Mutations in a minibinder against a Thermoprotei transcription elongation factor

The target was a transcription elongation factor from Thermoprotei: MGRRSRKRYKRPIRKVRRLPKLFQCPACGLPTLTIDVSTHVDEEGYEHKSALIRCLNPKCGLRAEMDDIPTIFEAVDVYAKFLDGFTSGEVKVVYEKGEEESGESQ

The starting binder was: SEEAEKRYLEYLVLYALYLYNYYFKNKEKGPEAFRKWKRSEEFKEIKEDAAEIYDDIEDYLEDNPESDSAESKYYHEFGEMALRVLRIILNEQ

Predicted starting complex, target first:
Amino acid sequence: MGRRSRKRYKRPIRKVRRLPKLFQCPACGLPTLTIDVSTHVDEEGYEHKSALIRCLNPKCGLRAEMDDIPTIFEAVDVYAKFLDGFTSGEVKVVYEKGEEESGESQ
Amino acid sequence: SEEAEKRYLEYLVLYALYLYNYYFKNKEKGPEAFRKWKRSEEFKEIKEDAAEIYDDIEDYLEDNPESDSAESKYYHEFGEMALRVLRIILNEQ
């Protein structure tokens, strides 16, 4: 028999219980924006928080970096500040699109 | 049910994005570190997961042809985006 697709309910065995928090990308509109916040200590011992903002949609590929983020900010606070800077043009953004490597026929 | 299939598609797309984000983080470590990581058991497992997720998303899109509704167009755009990120991973040598 074997032609019925009851196997369609297979799930990846390596489940990720803590899926990343995703935000709506202001450029492409899909919920594909990641915000990676990191803290580093400068030469004088002061803590600095920065964020790497990236849209995972390969047709968009929005990338931005934000420095001098208040250390009390969480990802949602960073997202709000990023949206303000994106709208005003104060945050520098670039677009690093992911391209398909196969099937490039048009 | 139709709602259960939509929730499963959303789960698959989120998993695809997780794999892609992890792929990017390893790529950003530089070409030597990235090459070393690509030979790891971890990357083999990522490609295996990517292939399974790819097939499941394709099945959804075939079983649920795009219609004129905004909802249908959204799920098709979301699924196709996931297929693109998975192809990037699967084509990585």
């Amino acid at each position: 028999m074997g032609r019925r697709s009851r196997k369609r309910y297979k799930r990846p065995i390596r489940k990720v219980r803590r899926l990343p928090k995703l935000f709506q990308c202001p450029a492409c509109g899909l919920p594909t924006l990641t915000i990676d916040v990191s803290t580093h200590v400068d030469e004088e011992g002061y803590e600095h928080k920065s964020a790497l903002i990236r849209c995972l949609n390969p047709k968009c590929g929005l990338r931005a970096e934000m420095d001098d983020i208040p250390t009390i900010f969480e990802a949602v606070d960073v997202y709000a500040k990023f949206l303000d800077g994106f709208t005003s043009g104060e945050v520098k953004v670039v677009y690093e699109k992911g391209e398909e490597e196969s099937g490039e026929s048009q | 049910s139709e709602e259960a299939e939509k929730r499963y598609l959303e789960y698959l797309v989120l998993y695809a994005l997780y794999l892609y984000n992890y792929y990017f983080k390893n790529k950003e470590k530089g070409p030597e570190a990235f090459r070393k990581w690509k030979r790891s058991e971890e990357f083999k497992e990522i490609k295996e997961d990517a292939a399974e997720i790819y097939d499941d998303i394709e099945d959804y899109l075939e079983d649920n042809p795009e219609s004129d509704s905004a909802e249908s167009k959204y799920y098709h755009e979301f699924g196709e985006m996931a297929l693109r990120v998975l192809r990037i991973i699967l084509n990585e040598q």

All structures and binding outcomes here were predicted by computer, and none was measured.

In the first trial, Y20N appeared to impair predicted binding severely. The binder's Tyr20, in helix 1, had rested against target Leu56, and with asparagine the complex could not be modelled reliably. A small polar amide probably could not replace an aromatic ring against that leucine. The starting design remained the baseline.

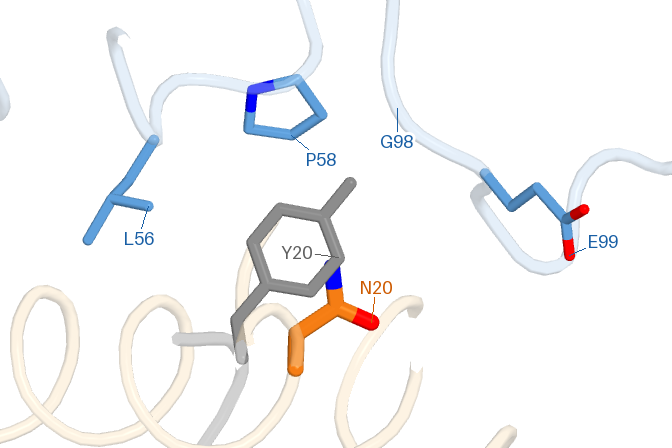
Y20N near target Leu56 and Pro58, with the old side chain gray, the new one orange and target residues blue. In every panel, a dashed line is a polar contact in that particular model; some don't hold up in repeat predictions, and the text doesn't count them.

The Y8A variant was predicted to bind about as strongly as the baseline. The pose shifted, but neither side chain made a lasting target contact from this helix 1 position, which may be why the ring was dispensable.

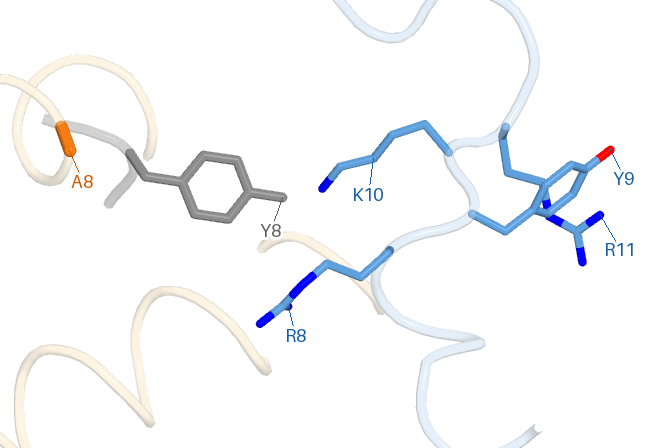
Y8A with target Tyr9, Lys10 and Arg11.

With L14R+R84E in place, the binder was predicted to outbind the baseline, and both mutations were kept. In helix 1, the new arginine only grazed target Leu19 and Leu22, where leucine had packed. In helix 4, glutamate preserved the contact with target Pro58 and removed a positive charge beside target Lys59. Binder Tyr8 also reached target Lys10, and binder Glu52 formed a salt bridge with target Arg11. Relief of charge repulsion was plausible, but this trial could not credit either mutation alone.

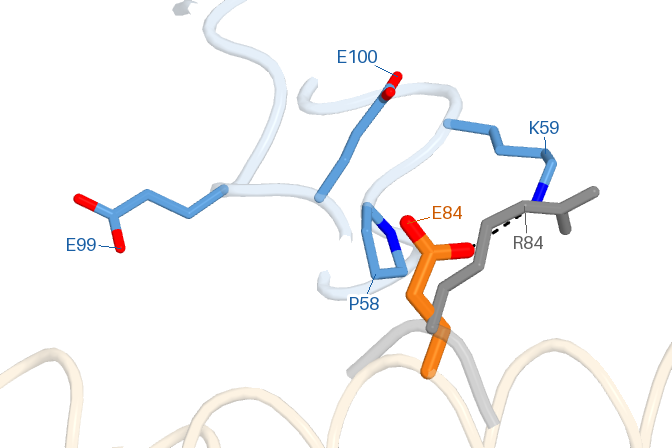
R84E with target Pro58 and Lys59.

With R14P+K25E, the binder's modelled hold on the target loosened sharply. Proline, which can distort a helix, kept only a faint contact with target Leu22. Further along helix 1, binder Lys25 had formed a salt bridge with target Asp36, and glutamate put two negative charges together instead. Binder Tyr74 gained a hydrogen bond to the backbone of target Gly29, while binder Tyr8 lost its contact. Either mutation could have caused the drop.

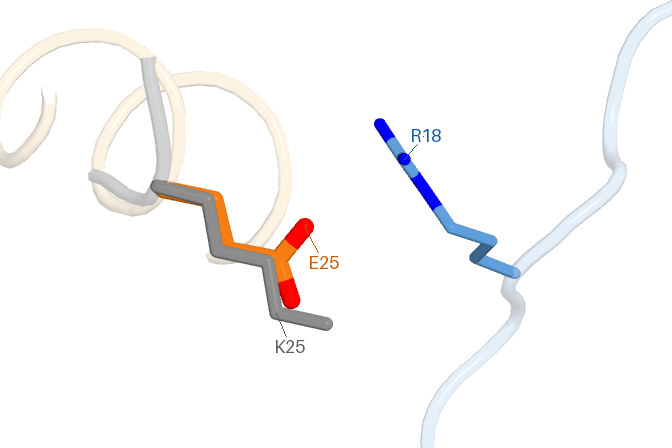
K25E with target Arg18, the old binder laid onto the new pose.

L12I+D59Y yielded a binder expected to grip the target about as firmly as the baseline. Binder Ile12 sat more snugly against target Ile13 than leucine had, while position 59 in helix 3 held no stable contact either way. Binder Tyr8 and Glu52 lost their partners, perhaps offsetting any gain.

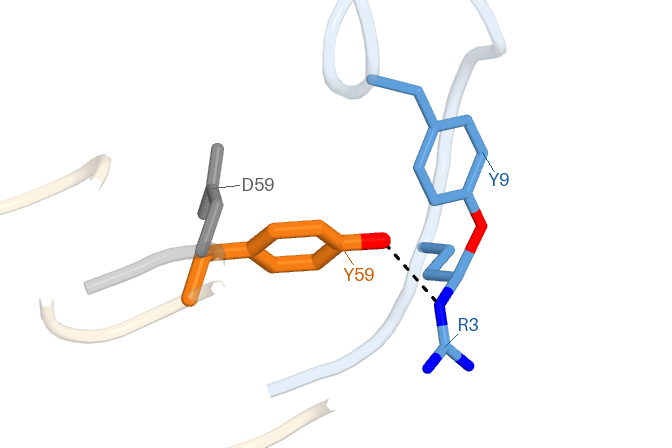
D59Y with target Arg3 and Tyr9.

The L17F+E62R variant lost a great deal of predicted affinity and could not be placed reliably on the target. Binder Leu17, in helix 1, had nestled among target Leu22, Thr32 and Leu56, whereas Glu62, in helix 3, had only brushed target Met1. Crowding by the larger ring seemed the likelier cause, although neither mutation was tested alone.

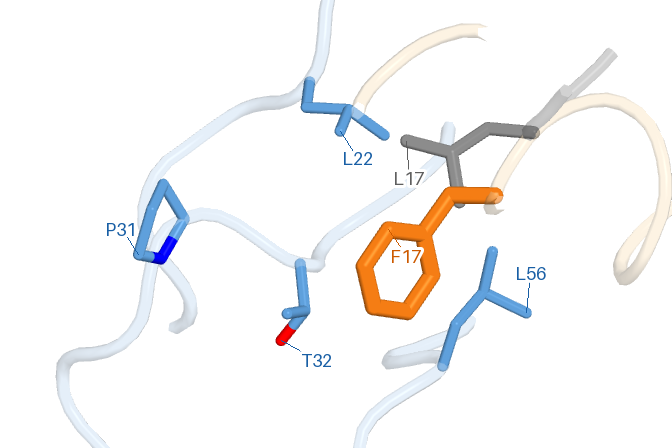
L17F with target Leu22, Thr32 and Leu56.

N21Q appeared to have no real effect on predicted binding. Binder Asn21, in helix 1, had leaned on target Leu56. The longer glutamine exchanged this for glancing contacts with target Pro20, Thr34 and Asp36, apparently an even trade.

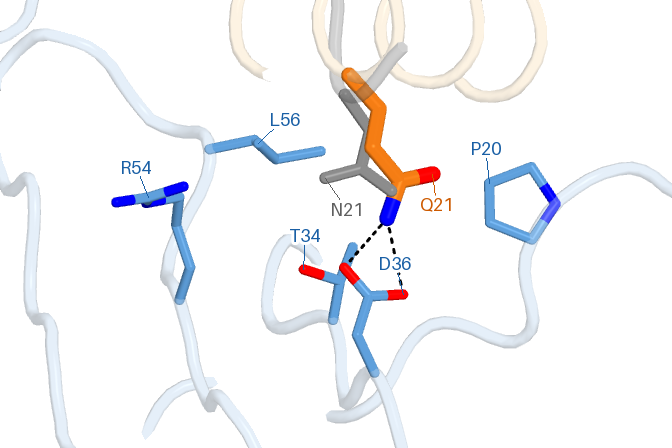
N21Q with target Pro20, Thr34, Asp36 and Leu56.

The D56P variant probably bound as strongly as the baseline, according to the prediction. Binder Asp56, in helix 3, had formed a salt bridge with target Lys7, while proline merely skimmed target Arg11. That bridge therefore seemed to contribute little.

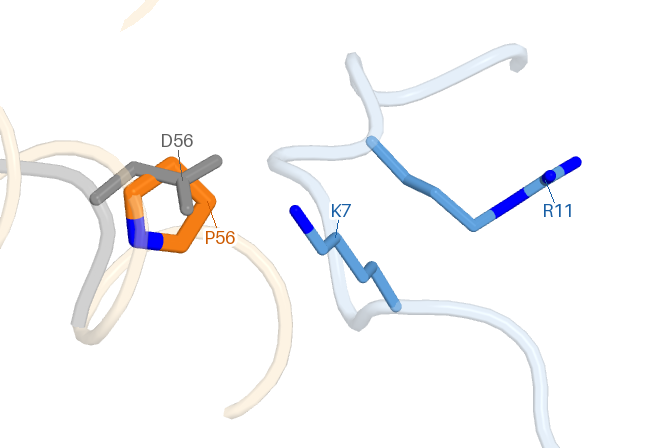
D56P with target Lys7 and Arg11.

With N21H in place, the binder appeared to match the baseline in computed binding. Histidine kept the contact with target Leu56 and added one with target Thr34, but the extra packing brought no evident benefit.

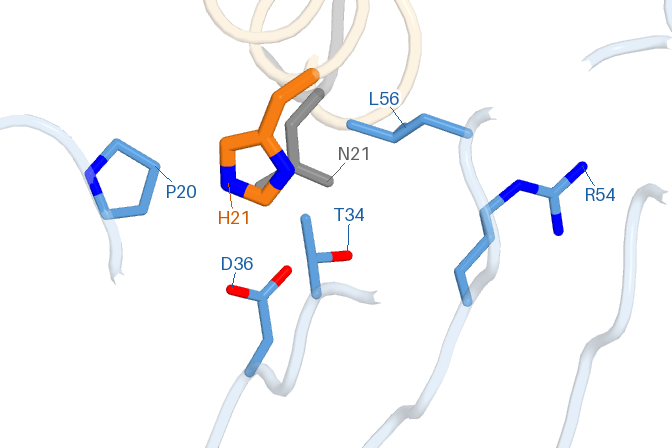
N21H with target Thr34 and Leu56.

With F78L, the binder's predicted hold tightened, and the mutation joined the baseline. Both phenylalanine and leucine lay against target Pro31 from helix 4. The smaller, branched side chain may have fitted this loop better, though the contacts alone did not explain the gain. Binder Tyr8 let go of target Lys10, as it had in several neutral trials.

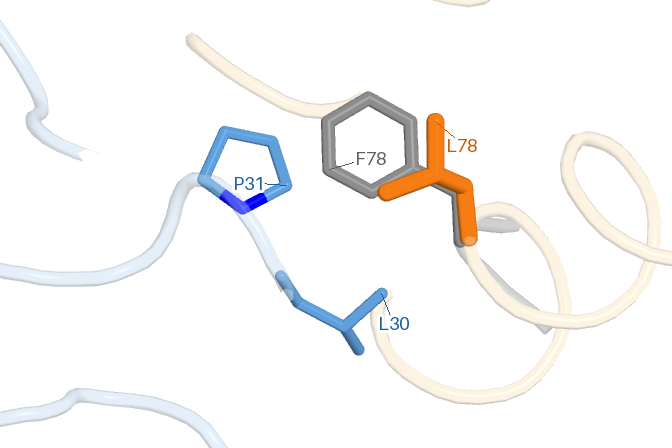
F78L with target Leu30 and Pro31.

R14Q yielded a binder predicted to grip about as firmly as the new baseline. There, binder Arg14 lay against target Leu19 and Leu22, whereas glutamine only brushed Leu19. Neither the charge nor the reach of arginine seemed necessary beside these nonpolar residues.

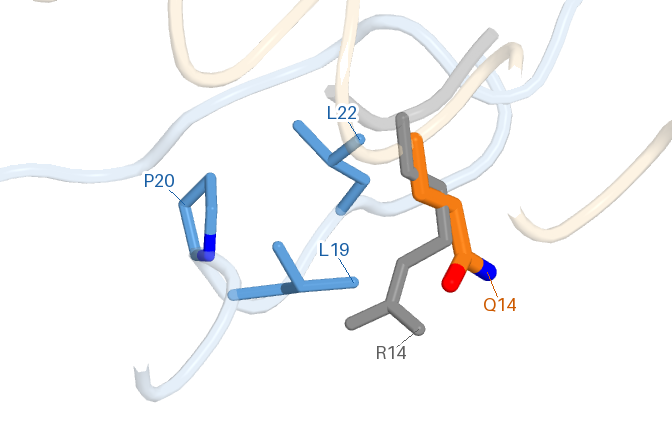
R14Q with target Leu19 and Leu22.

The F24P variant kept its predicted affinity. Binder Phe24, in helix 1, had rested on target Arg54, which proline hardly reached. Binder Arg14 gained a hydrogen bond to the backbone of target Leu19, so either this compensated or the ring had added little.

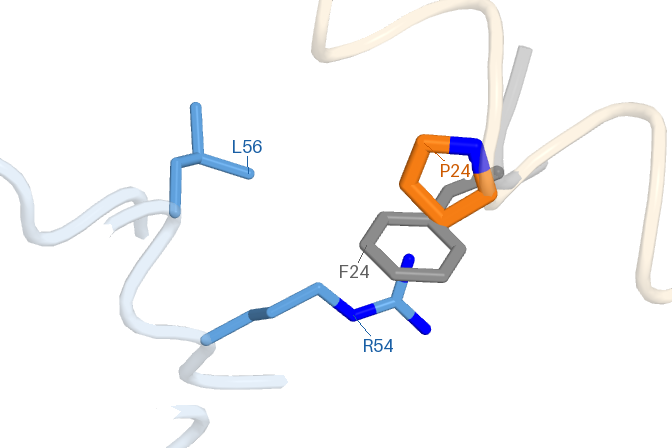
F24P with target Arg54 and Leu56.

R14P alone appeared to leave predicted binding unchanged. Contact with target Leu19 and Leu22 became faint, and binder Tyr11 came away from that same Leu19. Tolerance of proline here pointed to K25E, with its repulsion of target Asp36, as the cause of the earlier R14P+K25E loss, although the baseline had since acquired F78L.

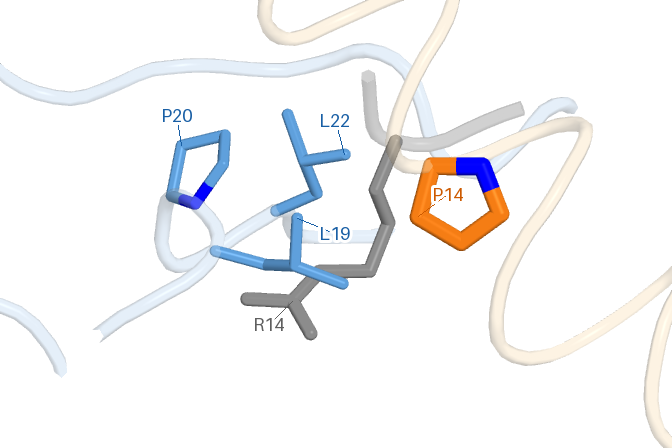
R14P with target Leu19, Pro20 and Leu22.

The F24L variant was predicted to bind more strongly and became the baseline. Leucine traded the ring's packing against target Arg54 for light contacts with target Arg54 and Leu56. A compact nonpolar side chain that favors helices may have suited the site, but such sparse contacts did not account for the improvement.

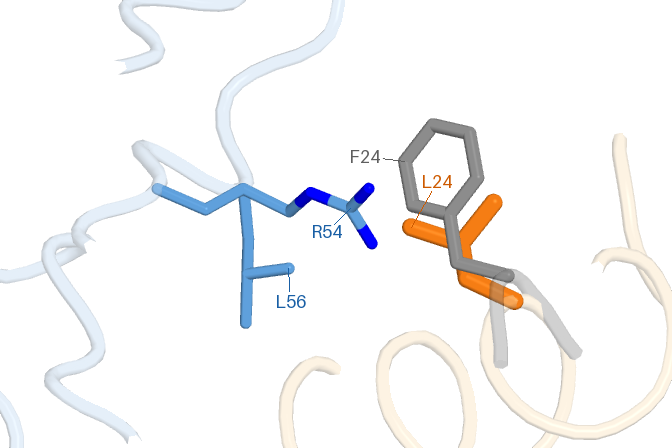
F24L with target Arg54 and Leu56.

With E52Y+D59E in place, the binder was predicted to match the baseline. In helix 3 of that baseline, Glu52 lay against target Ile13 and Asp59 against target Lys7, and neither replacement found a steady partner. Binder Tyr15 and Tyr18 also lost their packing with target Arg14 and Val16, respectively, suggesting a forgiving stretch of interface.

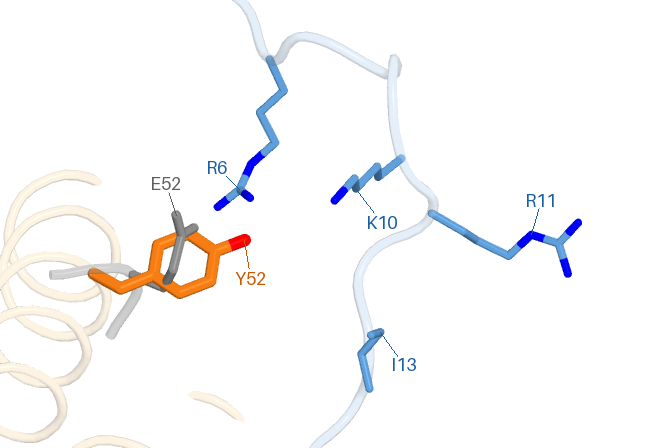
E52Y with target Arg11 and Ile13.

With L12G+E52M, the modelled hold was essentially unchanged. Glycine removed a marginal contact with target Ile13, and methionine settled against target Arg11 in place of Ile13. Binder Tyr15 again lost its packing with target Arg14. Neither mutated position seemed to need a particular side chain.

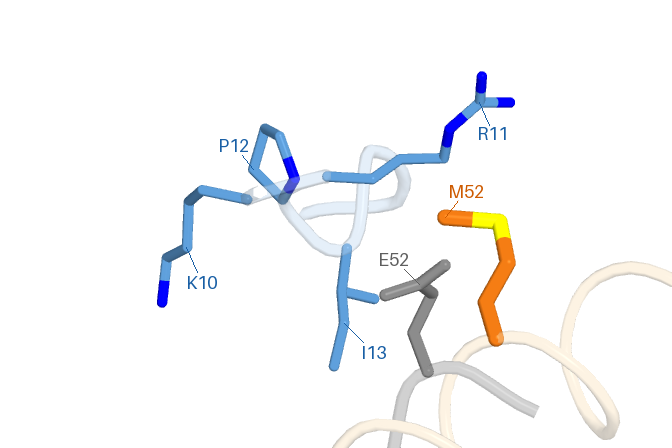
E52M with target Arg11 and Ile13.

N21L yielded a binder expected to grip about as firmly as the baseline. Leucine touched target Arg54 as well as Leu56, and several contacts rearranged elsewhere. Together with glutamine and histidine, this suggested that binder position 21 accepted polar and nonpolar residues alike.

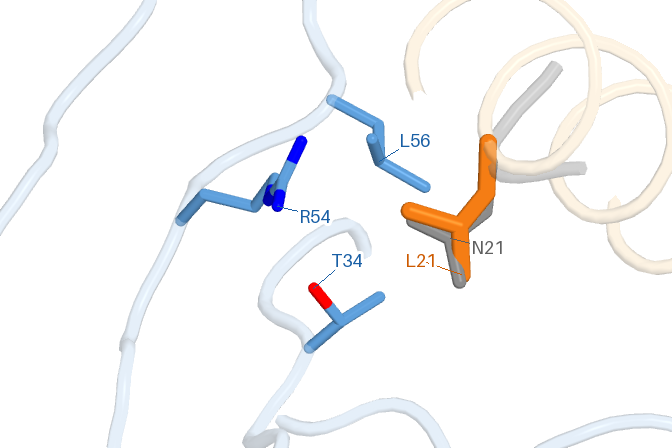
N21L with target Arg54 and Leu56.

The E45D variant retained its computed affinity. Binder Glu45, in helix 3, had scarcely reached target Arg14, so the shorter aspartate probably gave up little by losing that contact.

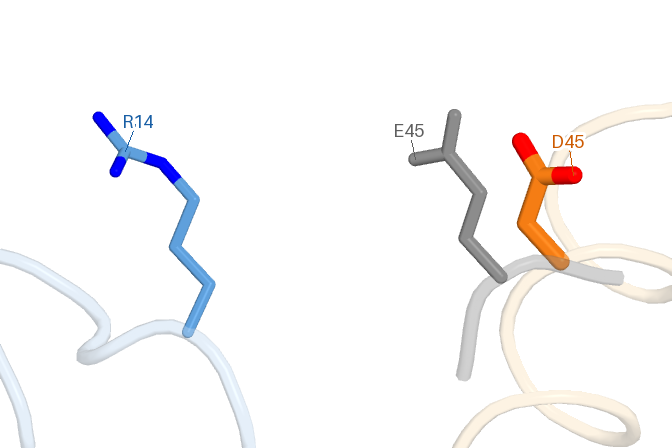
E45D with target Arg14.

E84R appeared to make no real difference to predicted binding. Restoring arginine kept the packing against target Pro58 but replaced a salt bridge to target Lys59 with contact between like charges. Binder Tyr74 reached target Pro31, while binder Met81 left target Pro58. This argued against charge at position 84 as the sole reason for the L14R+R84E gain.

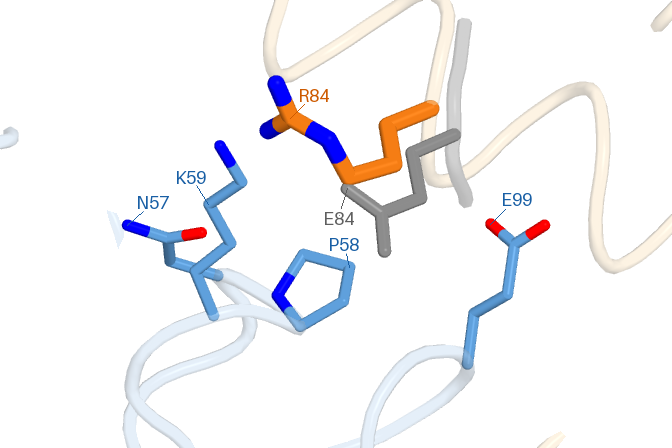
E84R with target Pro58 and Lys59.

The best design carried L14R+F24L+F78L+R84E and was predicted to bind far better than the start: SEEAEKRYLEYLVRYALYLYNYYLKNKEKGPEAFRKWKRSEEFKEIKEDAAEIYDDIEDYLEDNPESDSAESKYYHELGEMALEVLRIILNEQ

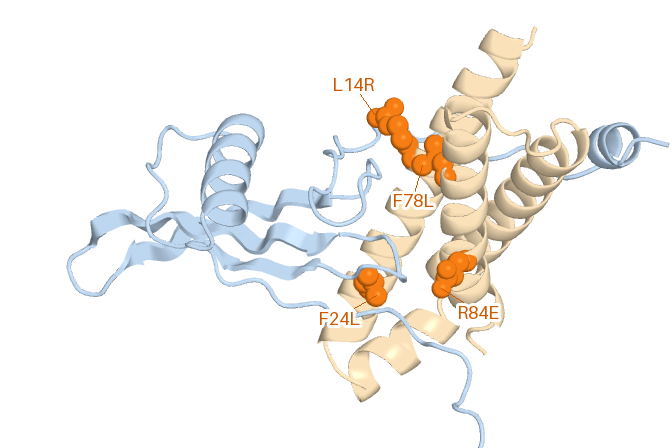
The final complex, with the target pale blue, the binder pale orange and side chains that differ from the start as orange spheres.

Overall, the predictions favored a largely nonpolar core built from binder helices 1 and 4. In helix 1, Leu17 sat among target Leu22, Thr32 and Leu56, Tyr20 covered target Leu56, and Tyr15 and Tyr18 lined the target loop around Val16. In helix 4, Leu78 met target Pro31, while Met81, Val85 and Ile88 gathered around target Pro58. Leucine was preferred to phenylalanine at binder positions 24 and 78, each tested alone.

Around this core, the predictions favored complementary charges, most clearly binder Lys25 opposite target Asp36. Binder Glu28 paired with target Arg54, and binder Glu48 and Asp49 with target Arg14, though these were never mutated. Binder positions 8, 12, 14, 21, 45, 52, 56, 59 and 84 tolerated change. The changes to avoid were a small polar residue at position 20 and, on the weaker evidence of paired mutations, a bulky ring at 17 or an acid at 25.